# Substitutions in a minibinder for an Echinicola DUF6686 family protein

The starting design is a 72-residue minibinder that lays its first two helices across the strands and adjoining loops of a DUF6686 family protein from Echinicola. All structures and binding effects here are computed, not measured.

Starting design: MTEEQQFLLSFFAAAAKVLGISESINQIAANLLEQLGVEDADEARELLREALGDDYEEMIDSMVDHYERRRQ

Target: MSQCKPEIILQKDDFVLTRCTECQRVGMMFGQCMVSFEQKDFNGFCRYLEELEFEEDHKPFYDGIDPIIVETFHTNIQLTLKEEEFYQLKGLLIEAHLQLQVQELFKNH

Computed backbone of the complex, before any changes:
Amino acid sequence: MSQCKPEIILQKDDFVLTRCTECQRVGMMFGQCMVSFEQKDFNGFCRYLEELEFEEDHKPFYDGIDPIIVETFHTNIQLTLKEEEFYQLKGLLIEAHLQLQVQELFKNH
Amino acid sequence: MTEEQQFLLSFFAAAAKVLGISESINQIAANLLEQLGVEDADEARELLREALGDDYEEMIDSMVDHYERRRQ
Repeated sequence: MSQCKPEIILQKDDFVLTRCTECQRVGMMFGQCMVSFEQKDFNGFCRYLEELEFEEDHKPFYDGIDPIIVETFHTNIQLTLKEEEFYQLKGLLIEAHLQLQVQELFKNH
Repeated sequence: MTEEQQFLLSFFAAAAKVLGISESINQIAANLLEQLGVEDADEARELLREALGDDYEEMIDSMVDHYERRRQ
């Protein structure tokens, strides 16, 4: 029986991003968060994230900590990130997305 | 299990191998086992061993011990 064997695309600290070449699902683990995407939804998530800026999109919180709320396009999953966490995630996702694009170039085409 | 659940388990296993034993990994494992409807320690251990392999028994023990404590 064939099973998914996700390949690690990028790992740094507590961030792990994988993709299964058989089903093309992307798995993202960041801190205690584990999210899966279909490939096209991951591509959309990366484009969405590239357009966000902390200074323009953060939300004031009651306690003076003003995180940004990042949609994952799953109806019950949102990421609430401080500024440094947001830019860490954004940079890692841009790098991981680029690595996936490079892998596409090396497929027999 | 659904195709997505199979992927999540396989993805979790791959990530856990590179990150190592931690409270965060144990919490994620427990959440996943709960989502999969796993109700006893023997079932949990077999599922995790299938996903992680025989070389990760210490990690499996840590996850199962955490899950048992959570369920009580």

On binder helix 1, Phe7 rests among target residues including Cys4, Pro6, Cys20 and Arg25, while Phe11 covers target Thr18, Gly27, Met28, Met29 and Met34. From helix 2, Ile28 meets target Met29, Gln32 and Met34. Residues below are the binder's unless assigned to the target.

## Ala14 to Asn, Val18 to Ala

How would you rate Ala14 to Asn with Val18 to Ala for binding?

Very harmful, the prediction suggests. Val18 had leaned on target Ile8, Ala14 only grazed the surface, and the mutant has no reliable placement. Lost hydrophobic contact could be responsible, though the substitutions are not tested separately. The starting design stays.

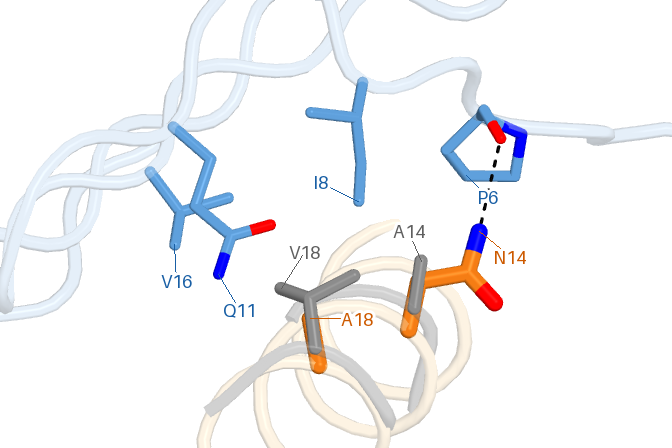
Val18 to Ala and Ala14 to Asn near target Pro6 and Ile8, with old side chains gray, new ones orange and target residues blue. Each close-up shows one of several predicted models, with close polar atoms joined by dashes; the discussion ignores those that don't recur across predictions.

## Ser10 to Thr, Ile28 to Lys

Is Ser10 to Thr with Ile28 to Lys an upgrade over the best design so far?

No, it is a predicted sideways move, and is not kept. Thr10 loses serine's hydrogen bond to the target's Cys4 backbone, and Leu19 leaves target Asp14. Lys28 preserves isoleucine's contacts and adds a hydrogen bond to the target's Gly31 backbone, perhaps compensating.

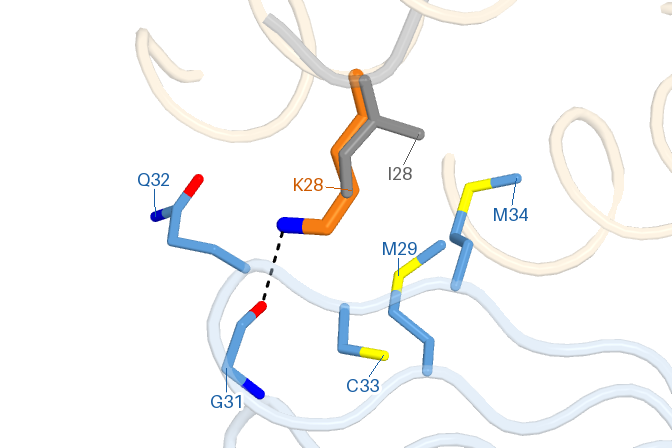
Ile28 to Lys beside target Met29, Gly31, Gln32 and Met34.

## Ser10 to Ala, Asn31 to Asp

How will Ser10 to Ala with Asn31 to Asp affect complex formation?

It is predicted to be favored, and both substitutions carry forward. Ala10 still touches target Pro6 but gives up the backbone hydrogen bond, while position 31 makes no lasting contact before or after. The contacts do not explain the gain; alanine's preference for helices may contribute.

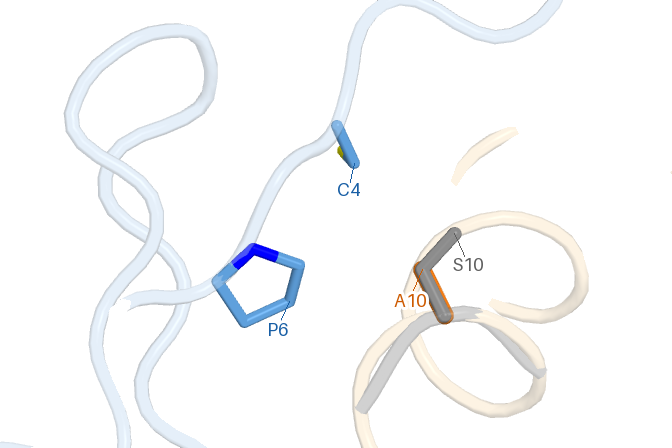
Ser10 to Ala beside target Cys4 and Pro6.

## Leu8 to Asp, Glu58 to Asp

Does Leu8 to Asp with Glu58 to Asp strengthen or weaken binding?

It is predicted to weaken it greatly, and is dropped. Leu8 had rested on target Ser36, whereas Glu58, on helix 4, had no regular partner on the target. No dependable complex emerges, possibly because a charge is costly in this setting at position 8.

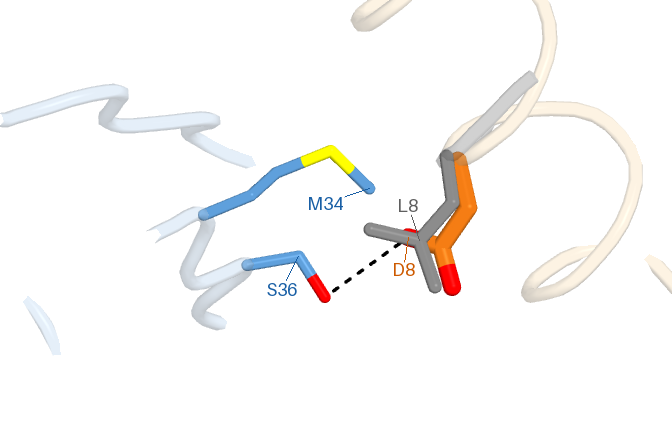
Leu8 to Asp near target Met34 and Ser36.

## Phe7 to Leu, Phe12 to Met

Can you tell whether Phe7 to Leu with Phe12 to Met loses or gains affinity?

It loses a great deal of predicted affinity and is discarded. Phe7 had spanned a broad patch and Phe12 had touched target Met34. Removing both rings may leave too little packing to define a binding position.

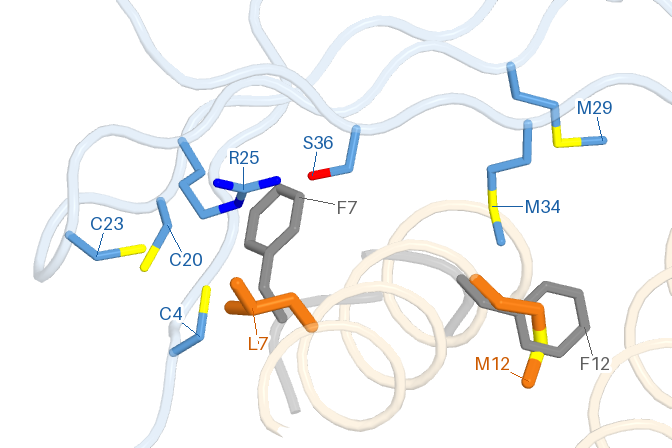
Phe7 to Leu and Phe12 to Met near target Cys4, Arg25 and Met34.

## Ala10 to Asn, Ile28 to Ala

What happens to affinity with Ala10 to Asn and Ile28 to Ala?

Predicted affinity holds about steady, and neither is adopted. Asn10 restores the hydrogen bond to target Cys4. The smaller Ala28 lets go of target Met29 and Leu32 leaves target Met34, but Phe12 picks up that methionine at target position 29 and Ser24 reaches target Gln32, which may offset the losses.

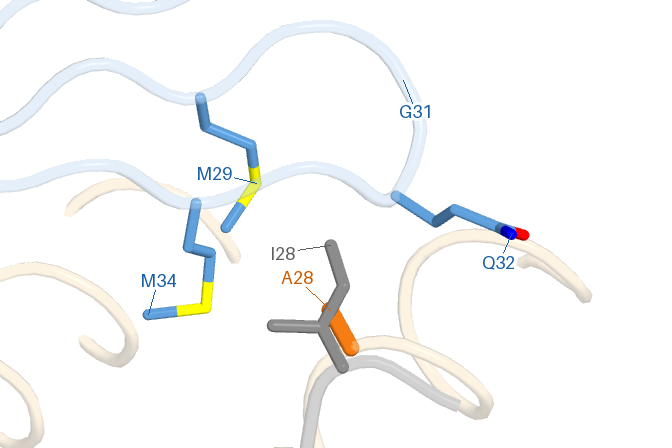
Ile28 to Ala beside target Met29, Gln32 and Met34.

## Glu4 to Asp, Leu19 to Arg

How would you rate Glu4 to Asp with Leu19 to Arg?

It is expected to be very harmful and is set aside. Glu4 had hydrogen-bonded to target Ser36, and Leu19 had covered target Val16. The mutant's placement is uncertain: aspartate may fall short, or arginine may suit the nonpolar contact poorly.

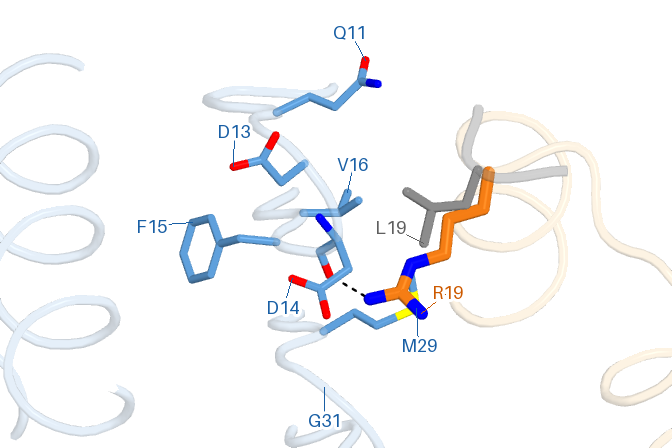
Leu19 to Arg near target Gln11, Asp14 and Val16.

## Phe11 to Lys, Val18 to Ile

Is Phe11 to Lys with Val18 to Ile an upgrade?

No, it is a steep predicted downgrade and is not kept. Phe11 had lain across the target's central strands, with Val18 against target Ile8 and Gln11. No convincing complex remains, and burying lysine's charge seems a likelier cause than slightly enlarging valine.

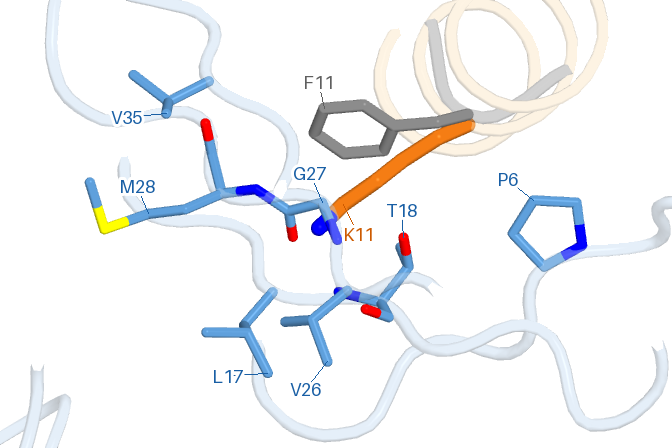
Phe11 to Lys, overlaid on the earlier design's pose, near target Thr18, Gly27 and Met28.

## Ala14 to Glu, Ile21 to Pro

What do you predict for complex formation with Ala14 to Glu and Ile21 to Pro?

It is predicted to be favored, making this the best design so far. Position 14 still only brushes target Pro6 and Ile8, and position 21 still lacks a stable contact, so the interface offers no explanation. Proline might stiffen the binder loop it occupies.

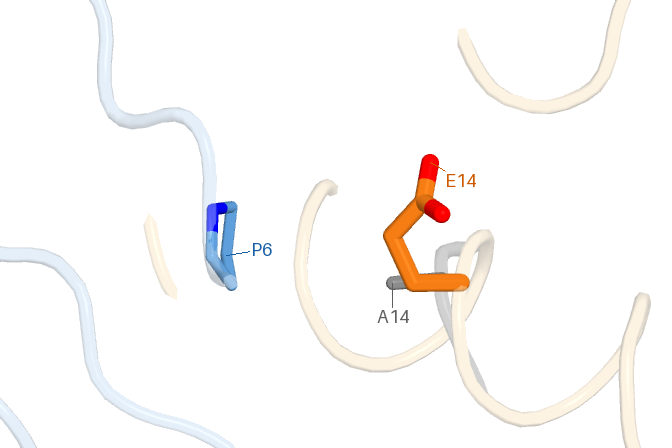
Ala14 to Glu near target Pro6.

## Ala10 to Tyr, Leu32 to Ala

Should Ala10 to Tyr with Leu32 to Ala strengthen or weaken binding?

It is predicted to weaken it sharply, and is dropped. Tyr10 keeps target Pro6 and adds target Gln3, but Ala32 scarcely reaches target Met34, which leucine had covered, and Leu8 leaves target Ser36. Extra contact at the edge may not repay lost packing on the strands.

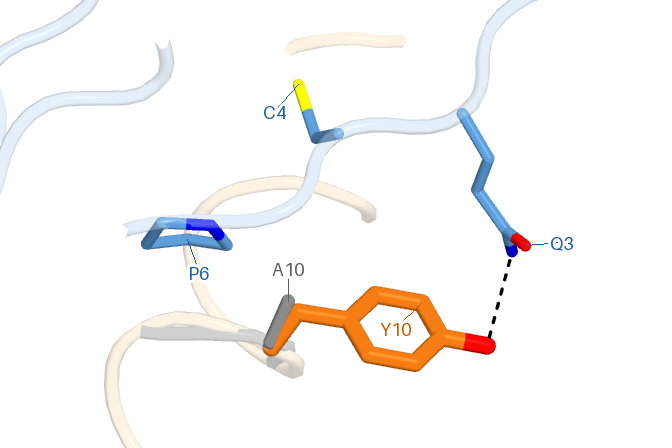
Ala10 to Tyr beside target Gln3, Cys4 and Pro6.

## Phe7 to Leu, Leu8 to Phe

Does Phe7 to Leu with Leu8 to Phe lose or gain affinity?

It loses heavily in the prediction and is discarded. Phe7 had filled its broad patch, with Leu8 on target Met34 and Ser36. The mutant has no trustworthy placement, suggesting that the ring cannot simply move one position along the helix.

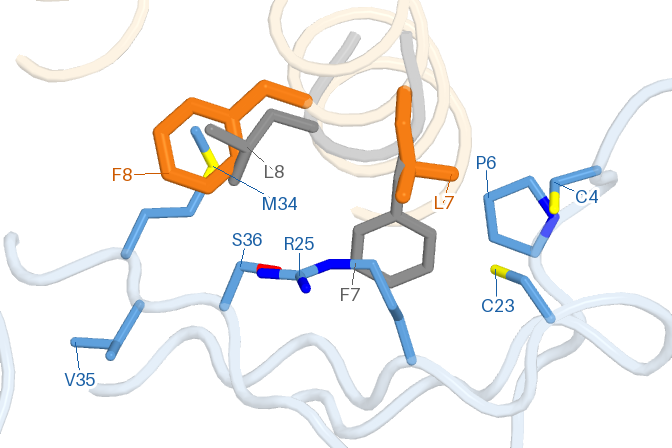
Phe7 to Leu and Leu8 to Phe near target Arg25, Met34 and Ser36.

## Glu3 to His, Phe11 to Met

What happens to affinity with Glu3 to His and Phe11 to Met?

Computed affinity stays about level, and neither is retained. Met11 keeps most of the ring's contacts, trading target Met29 for target Pro6, so a flexible hydrophobic chain appears adequate. His3 loses a faint contact with target Arg25, which now forms a salt bridge with Glu4.

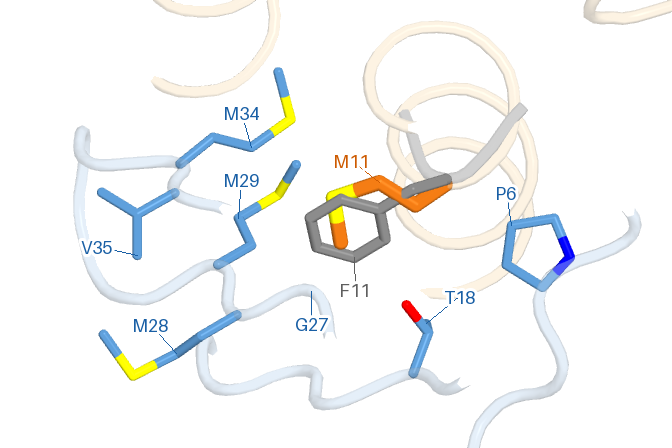
Phe11 to Met among target Pro6, Thr18, Gly27 and Met34.

## Phe7 to Ile, Ala10 to Gln

How does Phe7 to Ile with Ala10 to Gln rate for binding?

Very harmful, by prediction, so it is dropped. Both original residues had touched target Pro6, and the mutant finds no clear binding position. Branched isoleucine may be a poor replacement for a flat ring, though glutamine could share the blame.

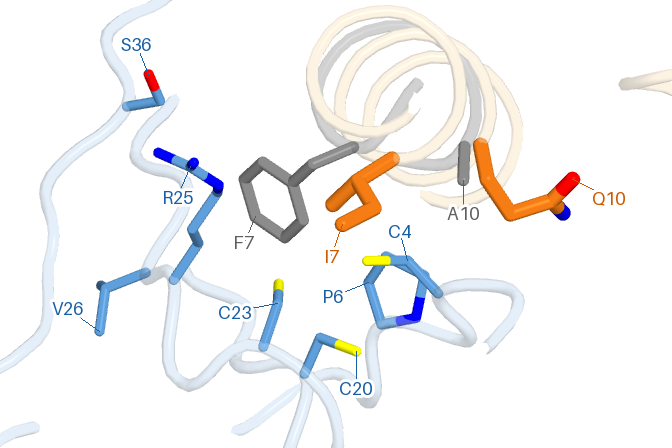
Phe7 to Ile and Ala10 to Gln, overlaid on the earlier design's pose, near target Cys4, Pro6 and Arg25.

## Ala10 to Met, Ala15 to Trp

Is Ala10 to Met with Ala15 to Trp an upgrade?

No, it is a large predicted downgrade and is set aside. Ala10 had met target Pro6, and Ala15 had nestled against target Val16 and Met29. Tryptophan may be too bulky there, which would account for the lack of a well-defined complex.

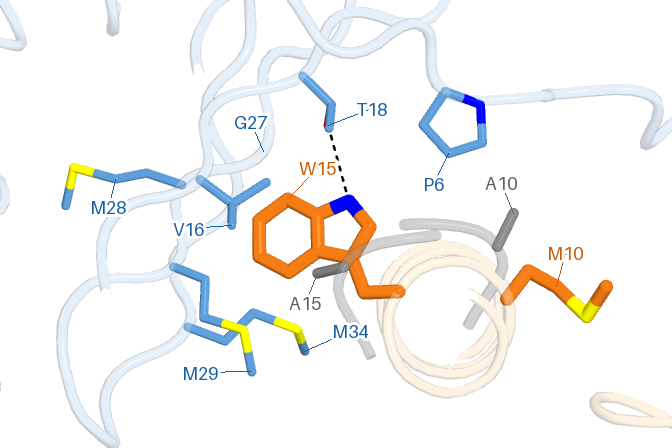
Ala15 to Trp and Ala10 to Met near target Pro6, Val16 and Met29.

## Phe11 to Lys, Ile25 to Leu

How will Phe11 to Lys with Ile25 to Leu affect complex formation?

It is predicted to be strongly disfavored, and neither is kept. Ile25 had only skimmed target Met29, whereas Phe11 was central. Both Lys11 mutants lack a reliable placement, strengthening the inference that this patch rejects the charge.

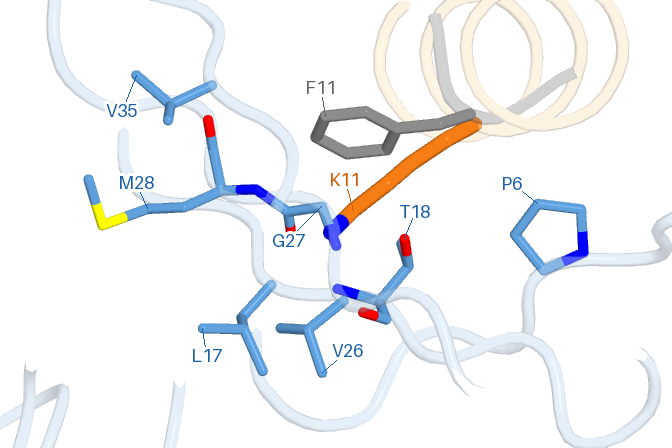
Phe11 to Lys, superposed on the earlier design's pose, beside target Thr18, Gly27 and Met28.

## Phe7 to His, Leu8 to Asp

Does Phe7 to His with Leu8 to Asp strengthen or weaken binding?

It is predicted to strengthen it, and both carry forward. His7 covers a smaller patch, at target Cys4, Cys23 and Arg25. Asp8 replaces leucine's packing with a hydrogen bond to target Ser36, while Glu4 loses its own. Asp8 fared badly earlier, so its value seems to depend on context, perhaps on the smaller, polar ring next door.

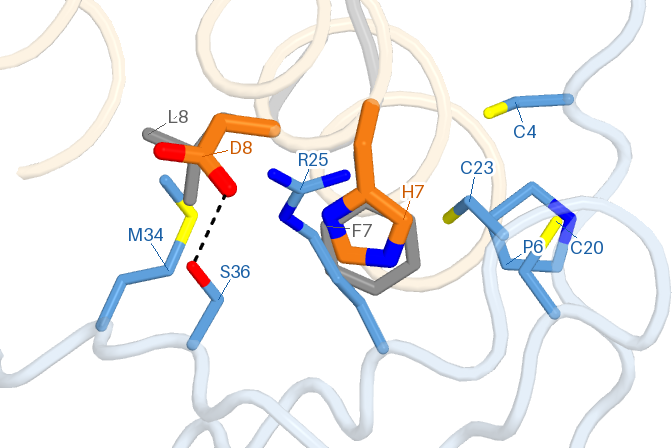
Phe7 to His and Leu8 to Asp near target Cys4, Cys23, Arg25 and Ser36.

## His7 to Phe, Asp8 to Ile

Can you tell whether His7 to Phe with Asp8 to Ile loses or gains affinity?

It loses predicted affinity and is not adopted. Phe7 recovers its broad contacts, but Ile8 merely rests on target Ser36, without a hydrogen bond. The polar pair apparently suits this site better than wider packing does.

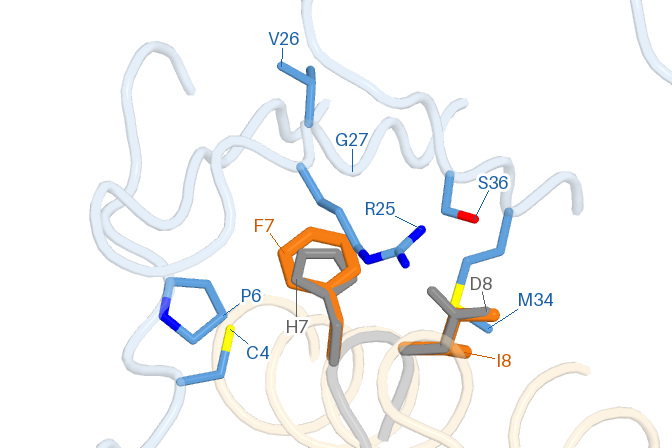
His7 to Phe and Asp8 to Ile near target Cys4, Arg25 and Ser36.

## The final design and what the target favors

The best design overall combines Phe7 to His, Leu8 to Asp, Ser10 to Ala, Ala14 to Glu, Ile21 to Pro and Asn31 to Asp. Its interface is confidently modelled, and it is predicted to bind far better than the starting design.

Final design: MTEEQQHDLAFFAEAAKVLGPSESINQIAADLLEQLGVEDADEARELLREALGDDYEEMIDSMVDHYERRRQ

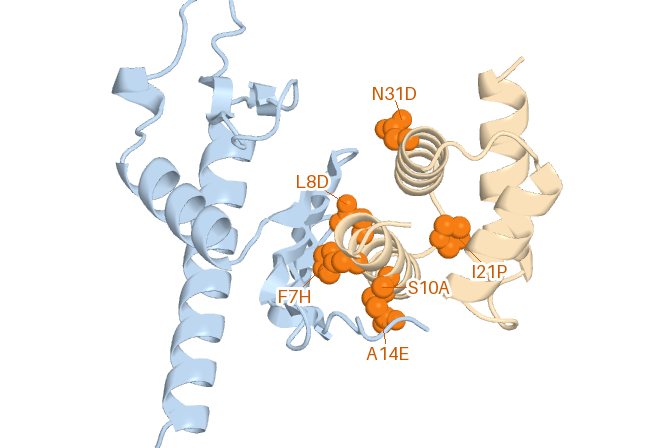
The final complex, with the target pale blue, the binder pale orange and changed side chains as orange spheres.

The predictions favor a hydrophobic center over the target's strands: phenylalanine or methionine at binder position 11, a small Ala15, and support from Phe12, Val18, Leu19 and Leu32. Position 28 is more tolerant, and alanine suffices at position 10. Near target Arg25 and Ser36, they favor His7 paired with a hydrogen-bonding Asp8.

They argue against leucine or isoleucine at 7, lysine at 11 and, more tentatively, bulk at 15, arginine at 19 or trimming 18 or 32. Since every mutant carries two substitutions, each single-position preference remains an inference.